Researcher: The target is the uncharacterized protein YDL144C from Saccharomyces cerevisiae.

Target sequence: MSRILVIGAGGVGVITALSLWLKKESDVSLVVRSDYDRVLKHGYTIESCDYGRLEGWRPHHIYSSVEDAASAADNQGYNYIVVTTKNIIDGPVNSRVSNIIRPVLEKNKELHGPQLTTHILLVQNGIDIEKEIWAEFPREQYRYTVLSGIQLIGSTKIGSGHISQVGQDHLSCGAFDPQDAAAIQAANDFVRMYSNEGQNFVEFDPRVRYSRWKKLLYNAAINTSTALVGLDVPRCLEFGVNKKSTEIEVFHPAMREIIAIAASEGIIIEEEFITMFTEITRKKVFKPSMCVDCEKGQLMELEVILGNPIRIAKRNGVATPTLSILYNLLVLVQAKLKERKGLLKFDEKTATLVDE

Starting nanobody, numbered sequentially: EVQLVESGGGLVKPGGSLRLSCAASGFTFSDYAAAWFRQAPGKEREFVSAISSGGRTVYADSVKGRFTISRDNAKNSLYLQMNSLRAEDTAVYYCAAKTPKTYKWGQYDYWGQGTLVTVSS

Computed backbone of the complex, before any changes:
């Protein structure tokens, strides 16, 4: 029975833990930060379009921190680490994925040396998110694989210990390195362990980089624009000049720039996806995740969604006039969020930043 | 051993046309995405166009409508038809190829030596 640690107890993380738990093939642990005491005492209330209504639900184990999960007396090493947290590389250092997972990787290495390969599944948005893992954990010192999870799900934490899932659970799971046989096997095993026959949709993804660049069309054009203006997608489209300027002058140009950047990296995305992604949420009155994060006063995944593709564009000589404007304005929004959180201080008397 | 060899560069007047070729050897070209990049004197290398193994194409905005990328997998060859040439198209043009099956960060796997295109009155 695989031992799985799910890190992040938002809407995505809780449903991920629930799906693995329902399959009864895994020993499921969940890191629950602010809701730990409530969930320990009362469990979760879950209202799921896929899995029904559950009351008082807990996975097999819950912990208040990754450090506690790693140092637990009965910890025999985790086969999988599933990361569902936001990836804020311009945020606090302890929020970096490498720092979040380090206690578990070190404990697995201490317990098993080279006998346990740790499978790190990144269920996070963006591109180049795996690079930090490879840079921080040399393969000669650590035994691990890095897997990609692209999850399309409408799941939200609506209160302490309360999850509402209104969008069907779709997960695509694959290996970042398509020549890593151990990673491919681990991804296929995870697909099997996650699949709940007829209740969700989960598949092996043989082309992880293609899939992430494709999803980036939506994230880099629509998540960013909605976050900047604080509007849902239907309002962005209907409020445009002649009800068309948003898609013609903002969404489509941003998506075309992403397609060119991906092509400069050898990844060819079909232009028909521009229309598909523009239409997929046109009639769905809800706000994309970056917009929601911004409204909650939380930092955005700005660098992995916009910063990374723009840096690639500069390296490869791809023009990004639309993405660059979006990025530079969102850098200001991110700074405003950091200031509100006390991570950035501005001295109004000198008109300069402090604590440099 | 793997080689990409460009040809067809030369001097051409503004408004003129030129066709570049790239001959691939030492690998199964039909499995690879292929691309043209260019580098003007004193400038960074810039993306021009790419084509998938299945024939789908992408163009930089600066060349869209004027340049056409194509491939002939039977001849292991990549082409760039350049029409309505402008002075700013003057550059060394490079052929590149990338397998979708090999993980390498941010890079085409193989590059040619380049062929010079000069657009001048």
């Amino acid at each position: 029975m695989s031992r799985i640690l799910v890190i992040g107890a938002g809407g995505v993380g809780v449903i991920t833990a629930l799906s693995l738990w329902l399959k009864k093939e895994s020993d499921v642990s969940l890191v629950v930060r602010s809701d730990y005491d409530r969930v320990l005492k009362h469990g979760y209330t879950i209202e799921s379009c896929d899995y029904g209504r559950l009351e008082g639900w807990r996975p097999h184990h819950i912990y208040s921190s990754v450090e506690d999960a790693a140092s637990a007396a009965d910890n025999q090493g985790y086969n999988y680490i599933v990361v569902t947290t936001k990836n804020i590389i311009d945020g606090p250092v302890n929020s970096r994925v490498s720092n979040i997972i380090r206690p578990v990787l070190e404990k697995n290495k201490e317990l098993h040396g080279p006998q346990l390969t740790t499978h790190i599944l990144l269920v996070q948005n963006g591109i180049d998110i795996e690079k930090e893992i490879w840079a921080e954990f040399p393969r000669e010192q650590y035994r691990y694989t890095v897997l990609s999870g692209i999850q399309l799900i409408g799941s939200t934490k609506i209160g302490s210990g309360h999850i509402s899932q209104v969008g069907q659970d779709h997960l695509s799971c694959g290996a970042f390195d398509p020549q890593d046989a151990a990673a491919i096997q681990a991804a296929n095993d995870f697909v099997r362990m996650y699949s709940n026959e007829g209740q969700n949709f989960v598949e092996f993804d043989p082309r992880v980089r293609y899939s992430r660049w494709k999803k980036l069309l939506y994230n880099a054009a629509i998540n960013t624009s909605t976050a900047l203006v604080g509007l849902d997608v239907p309002r962005c489209l209907e409020f445009g000049v002649n009800k068309k300027s948003t898609e013609i002058e903002v969404f489509h140009p941003a998506m075309r720039e992403i397609i060119a950047i991906a092509a400069s990296e050898g990844i060819i995305i079909e232009e028909e996806f521009i229309t598909m992604f523009t239409e997929i949420t046109r009639k769905k009155v809800f706000k994309p995740s970056m917009c929601v994060d911004c409204e909650k006063g939380q930092l955005m995944e700005l660098e992995v969604i916009l910063g990374n593709p723009i840096r690639i564009a500069k390296r490869n000589g791809v023009a990004t006039p639309t993405l660059s404007i979006l990025y530079n304005l969102l850098v200001l929004v991110q700074a405003k969020l950091k200031e509100r959180k006390g991570l950035l201080k501005f001295d109004e008397k000198t008109a300069t930043l402090v604590d440099e | 051993e793997v080689q990409l060899v460009e040809s067809g560069g030369g001097l051409v007047k503004p408004g003129g046309s030129l066709r570049l070729s790239c001959a691939a050897s030492g690998f199964t070209f039909s499995d690879y995405a292929a691309a043209w990049f260019r580098q003007a004197p004193g400038k960074e290398r810039e993306f021009v166009s790419a084509i998938s193994s299945g024939g789908r194409t992408v163009y930089a905005d600066s060349v869209k409508g004027r340049f056409t990328i194509s491939r002939d997998n039977a001849k292991n060859s990549l082409y760039l038809q350049m029409n309505s040439l402008r002075a700013e198209d003057t550059a060394v043009y490079y052929c590149a190829a990338k397998t979708p099956k090999t993980y390498k960060w941010g890079q085409y796997d193989y590059w040619g030596q380049g062929t010079l295109v000069t657009v001048s009155s």

Modeller: All structures and effects on binding here are computed predictions, presumably reasonable guesses, rather than measurements.

Researcher: The first step puts p.Gly54Glu and p.Tyr108Trp into the binder. What happens?

Modeller: Gly54 in CDR2 has no stable contact. Tyr108 in CDR3 lies against target Ser264, Glu265 and Gly266, hydrogen-bonding to the backbone of Ala263 and Gly266. Predicted binding is about unchanged, so the starting design remains the parent sequence. Glu54 stays free, while Trp108 covers the same patch and bonds to the target's Ser264 backbone, suggesting that either ring fits.

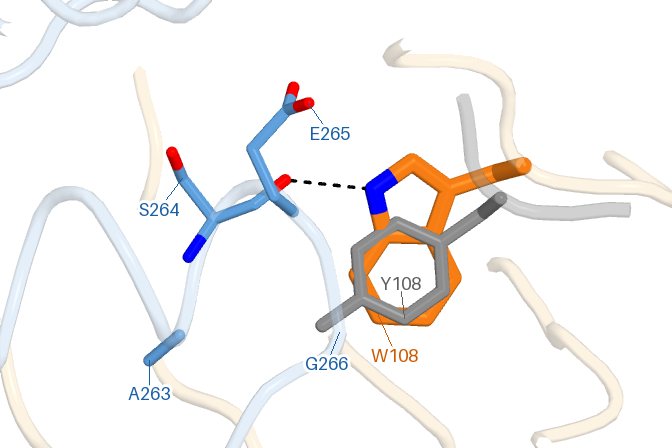
Binder p.Tyr108Trp beside target Ala263 through Gly266, with the old side chain gray, the new one orange and target residues blue. These views use one predicted model apiece and draw its polar contacts as dashes; the text counts only contacts that most of the models share.

Researcher: What about p.Trp105Phe with p.Gly106His, both in CDR3?

Modeller: Trp105 rests on target Lys131 and Trp134, and the Gly106 backbone bonds to target Glu265. Predicted affinity is lower. Phe105 keeps those partners and adds target Glu130, but His106 only grazes target Arg209 and Glu265, without the bond. Binder Tyr103 also loses target Glu130 and Arg209. Either substitution may unsettle the loop.

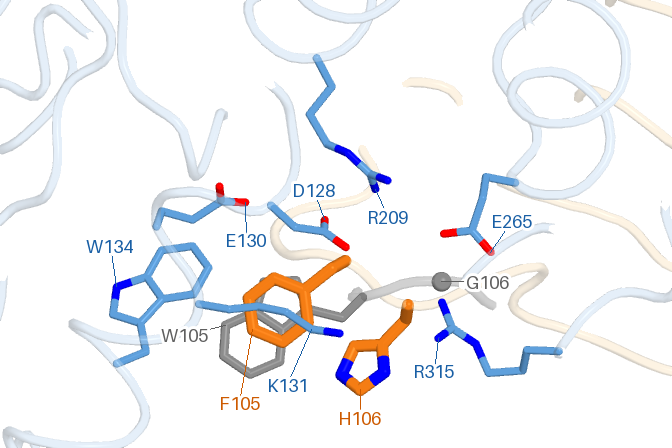
Binder p.Trp105Phe and p.Gly106His with target Glu130, Lys131, Trp134, Arg209 and Glu265.

Researcher: And p.Thr102Pro alone?

Modeller: Thr102 in CDR3 brushes target Pro178 and Gln179. The substitution is predicted to be very harmful. Proline sits more closely against both, but binder Tyr103 loses its hydrogen bond to target Glu130 and its packing there and on Arg209. Proline's constrained backbone probably shifts this neighbour.

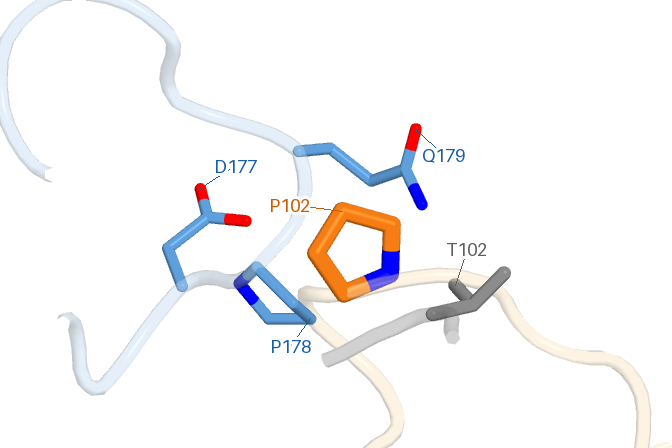
Binder p.Thr102Pro with target Asp177, Pro178 and Gln179.

Researcher: How does p.Lys104Leu fare with p.Tyr108Trp?

Modeller: Lys104 in CDR3 just reaches target Arg209, and Tyr108 covers target Ser264 through Gly266. Predicted binding is much weaker. Leu104 still grazes that arginine, and Trp108 sits as before. Since tryptophan is tolerated in the first step, suspicion falls on replacing the charged lysine with leucine, though the contacts do not explain the drop.

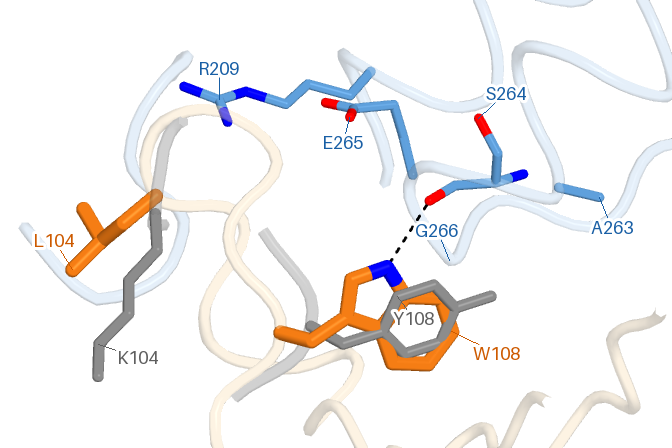
Binder p.Lys104Leu and p.Tyr108Trp with target Arg209 and Ala263 through Gly266.

Researcher: What comes of p.Lys98Arg with p.Gly106His?

Modeller: Lys98 in CDR3 leans on target Glu265 and Gly266, and Gly106 bonds to that same glutamate. This design ranks far lower. Arg98 bonds to the target's Glu265 backbone but sits near the like charge of Arg209. His106 bonds to target Asp128 and Glu265, yet binder Phe47, Val58 and Lys64 lose links to target Gly317, Ile268 and Glu271, respectively. Repulsion or added bulk may displace the binder, outweighing the new bonds.

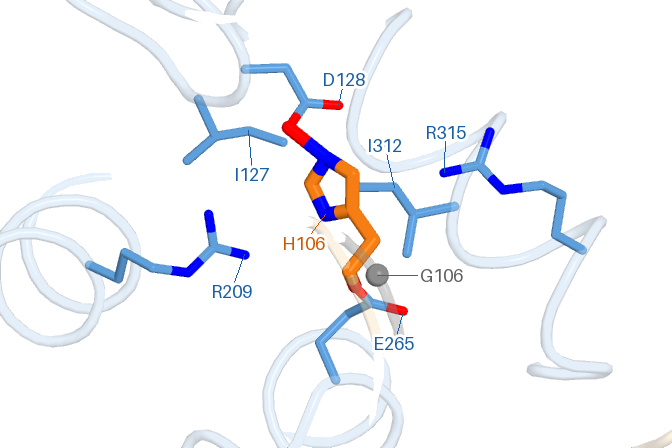
Binder p.Gly106His with target Asp128, Arg209, Glu265 and Ile312.

Researcher: What do p.Ala60Val and p.Gln107Ala do?

Modeller: Framework Ala60 has no lasting contact, and Gln107 in CDR3 skims target Glu265 and Arg315. Predicted affinity is higher, and this becomes the parent sequence. Ala107 settles against target Glu265, while Val60 stays off the interface. A short side chain may fit more snugly at 107, but neither substitution is isolated.

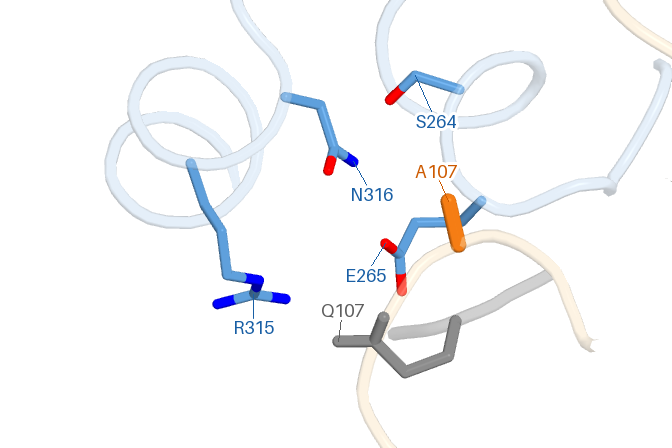
Binder p.Gln107Ala with target Ser264, Glu265, Arg315 and Asn316.

Researcher: Suppose p.Ala35Ser comes with the reversions p.Val60Ala and p.Ala107Gln?

Modeller: Ala35 in CDR1 and Val60 have no stable partner, while Ala107 rests on target Glu265. The variant is predicted to bind more weakly. Ser35 and Ala60 stay free, and Gln107 hardly meets the glutamate, although binder Gly106 gains a backbone bond to it. Undoing the previous step could account for this, leaving the serine's effect unknown.

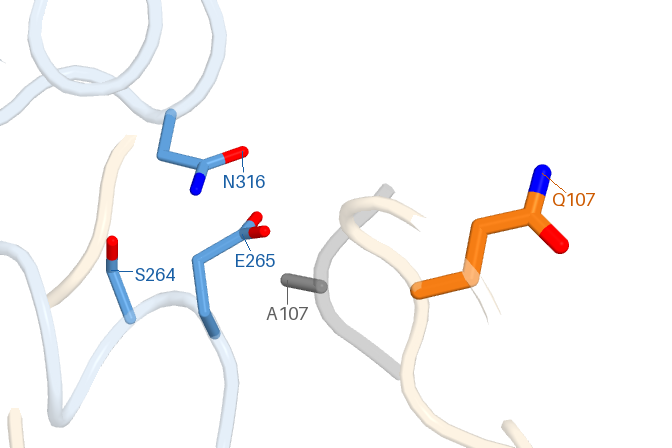
Binder p.Ala107Gln with target Ser264, Glu265 and Asn316.

Researcher: And p.Val58Leu, p.Lys101Gln and p.Ala107His together?

Modeller: Val58 in CDR2 nestles among target Ile259, Ala263 and Ile268. In CDR3, Lys101 brushes target Pro178 and Gln179, and Ala107 meets target Glu265. Predicted affinity is far lower. The binder cannot be placed reliably, so its new contacts are unknown. Leucine might crowd the hydrophobic patch, but any of the three could be responsible.

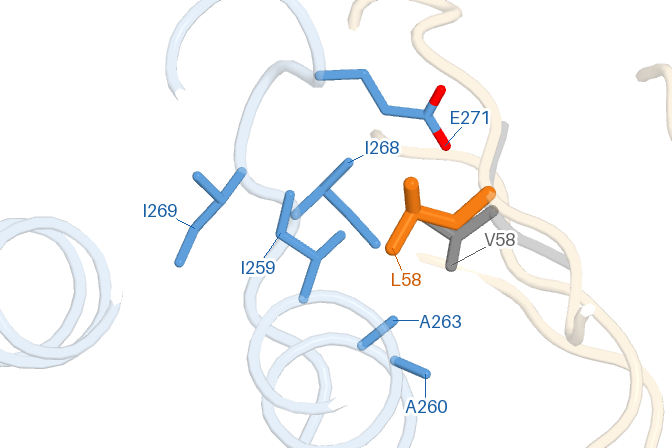
Binder p.Val58Leu with target Ile259, Ala260, Ala263 and Ile268.

Researcher: What about p.Val60Ala, p.Ala107Glu and p.Tyr108Trp?

Modeller: Val60 is free, Ala107 touches target Glu265, and Tyr108 spans target Ser264 through Gly266. Predicted binding is slightly weaker. Trp108 keeps that patch and other CDR3 residues gain hydrogen bonds, but neither Ala60 nor Glu107 holds a contact. An acidic side chain may be poorly suited near target Glu265.

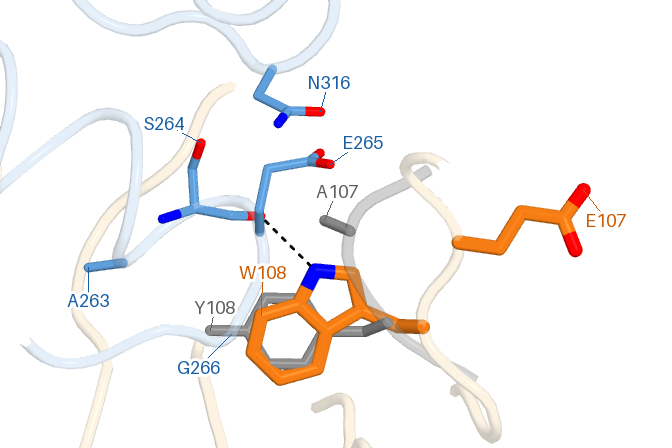
Binder p.Ala107Glu and p.Tyr108Trp with target Ala263 through Gly266 and Asn316.

Researcher: How do p.Ser52Met and p.Tyr108Gln compare with the parent sequence?

Modeller: Ser52 in CDR2 sits against target Ile268, while Tyr108 supplies its packing and bonds around target Gly266. The pair is predicted to bind much more weakly. No dependable arrangement of the complex emerges. Losing the aromatic ring, crowding position 52, or both could explain it.

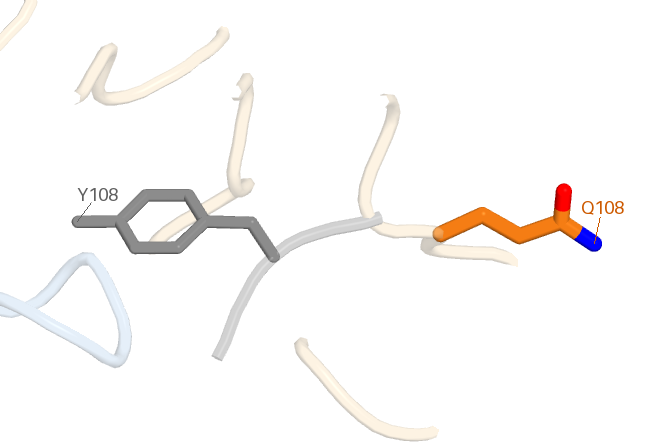
Binder p.Tyr108Gln, with the old binder laid onto the new pose and no target residue near enough to draw.

Researcher: What happens with p.Val60Ala, p.Asp61Glu, p.Thr99Asn, p.Ala107Gln and p.Tyr108Trp?

Modeller: Framework Val60 and Asp61 lack stable contacts, as does Thr99 in CDR3. Ala107 and Tyr108 lie on the target stretch around Glu265. This combination ranks slightly higher and becomes the parent sequence. Of the new residues, only Trp108 steadily engages the target, again bonding to its Ser264 backbone. Binder Tyr103 gains a hydrogen bond to target Trp134, and binder Gly106 one to target Glu265. The loop may be better seated, but no single substitution can take the credit.

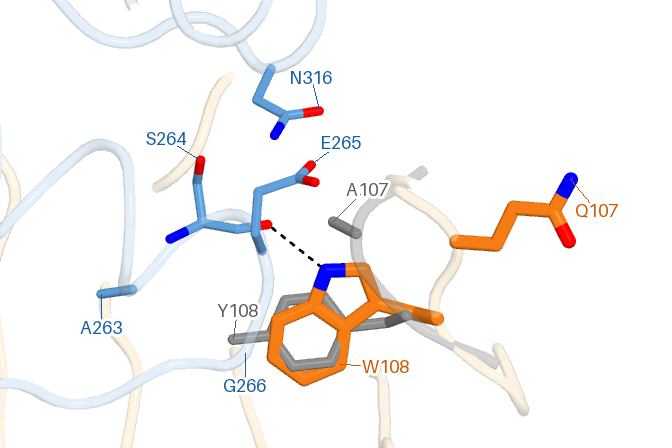
Binder p.Ala107Gln and p.Tyr108Trp with target Ala263 through Gly266 and Asn316.

Researcher: And p.Asp31Ser, p.Ala33Val and p.Lys64Arg?

Modeller: In CDR1, Asp31 is free and Ala33 grazes target Gly266. Framework Lys64 lies near the positive target Arg256. This design is predicted to bind more tightly, so all three enter the parent sequence. Ser31 remains free, but Val33 fits against target Gly266 and Ile268. Arg64 forms a salt bridge with target Glu271, though still near Arg256. Added hydrophobic packing and charge pairing plausibly both contribute.

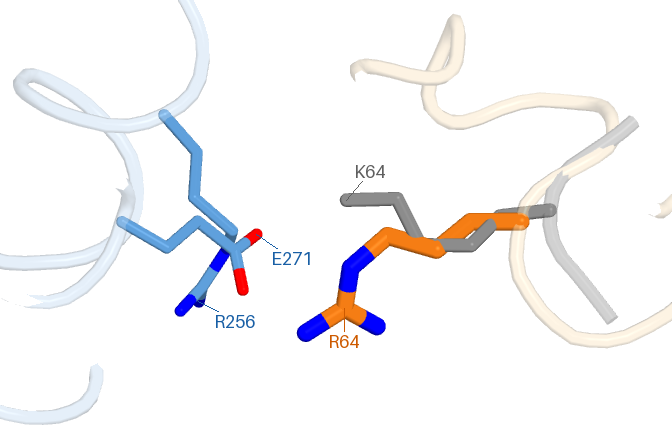
Binder p.Lys64Arg with target Arg256 and Glu271.

Researcher: What does p.Gly54Glu do alongside p.Glu61Asp?

Modeller: Gly54 has no partner, and Glu61 now lightly touches target Arg256. The pair is predicted to be harmless, with no gain, so the parent sequence stays. Neither new residue holds a contact, which probably explains the small effect, although binder Arg64 is no longer close to target Arg256.

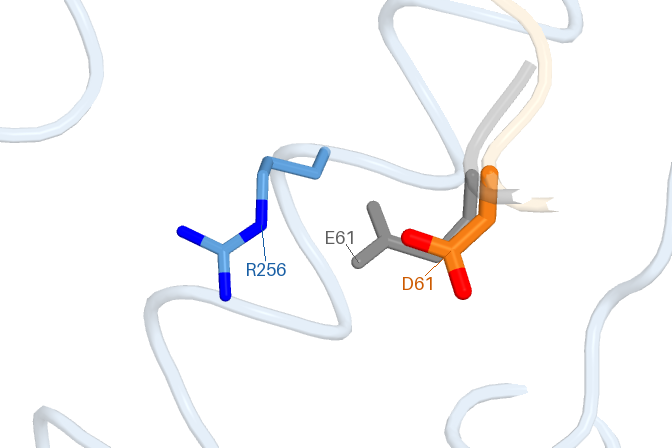
Binder p.Glu61Asp with target Arg256.

Researcher: What about p.Ile51Asn with p.Trp105Gln?

Modeller: Ile51 in CDR2 skims target Ile268. Trp105 lies against target Glu130, Lys131 and Trp134, hydrogen-bonding to the glutamate. Predicted affinity is about the same, and neither substitution is kept. Asn51 has no stable contact, while Gln105 bonds to target Asp128 and Arg209. These polar contacts may offset the lost aromatic packing.

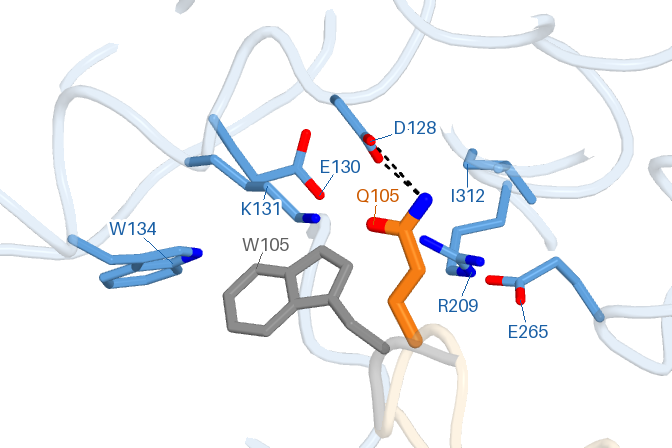
Binder p.Trp105Gln with target Asp128, Glu130, Lys131, Trp134 and Arg209.

Researcher: Which design ranks highest overall?

Modeller: The one carrying p.Asp31Ser, p.Ala33Val, p.Asp61Glu, p.Lys64Arg, p.Thr99Asn and p.Tyr108Trp. Its predicted binding is much stronger than the starting design's, and its interface is confidently modelled.

Its sequence is: EVQLVESGGGLVKPGGSLRLSCAASGFTFSSYVAAWFRQAPGKEREFVSAISSGGRTVYAESVRGRFTISRDNAKNSLYLQMNSLRAEDTAVYYCAAKNPKTYKWGQWDYWGQGTLVTVSS

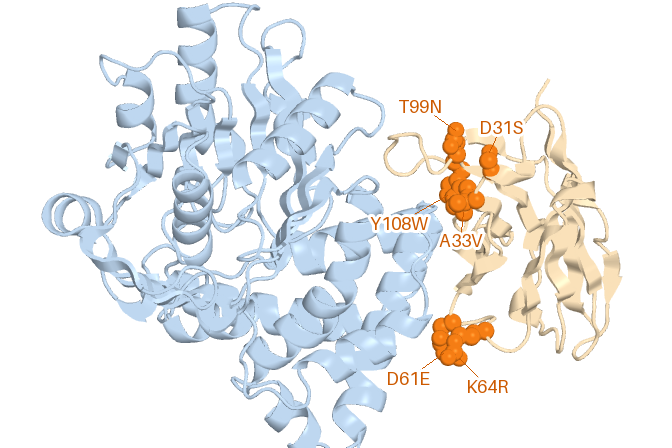
The whole final complex, with the target pale blue, the binder pale orange and side chains that differ from the start as orange spheres.

Researcher: What does this target want from a binder?

Modeller: The predictions favor covering the target's helix end and loop from Ile259 to Ile268 with valines at binder positions 33 and 58, a small Ser52, and framework Phe37 and Phe47. Position 108 suits an aromatic hydrogen-bond donor, tyrosine or tryptophan. Binder Arg56 and Arg64 pair with target Glu272 and Glu271.

In CDR3, they favor Tyr103 bonding to target Glu130 and Trp134, lysines at 98 and 104, and Gly106 beside target Glu265. Binder position 105 appears to accept tryptophan or glutamine, both able to donate hydrogen bonds, and 107 takes alanine or glutamine depending on the accompanying substitutions.

They argue against proline at binder position 102. Less certainly, because these come in combinations, they disfavor Leu104, His106, Gln108 and larger side chains at 52, 58 or 98. Extra local contacts do not appear to pay when they cost established ones elsewhere.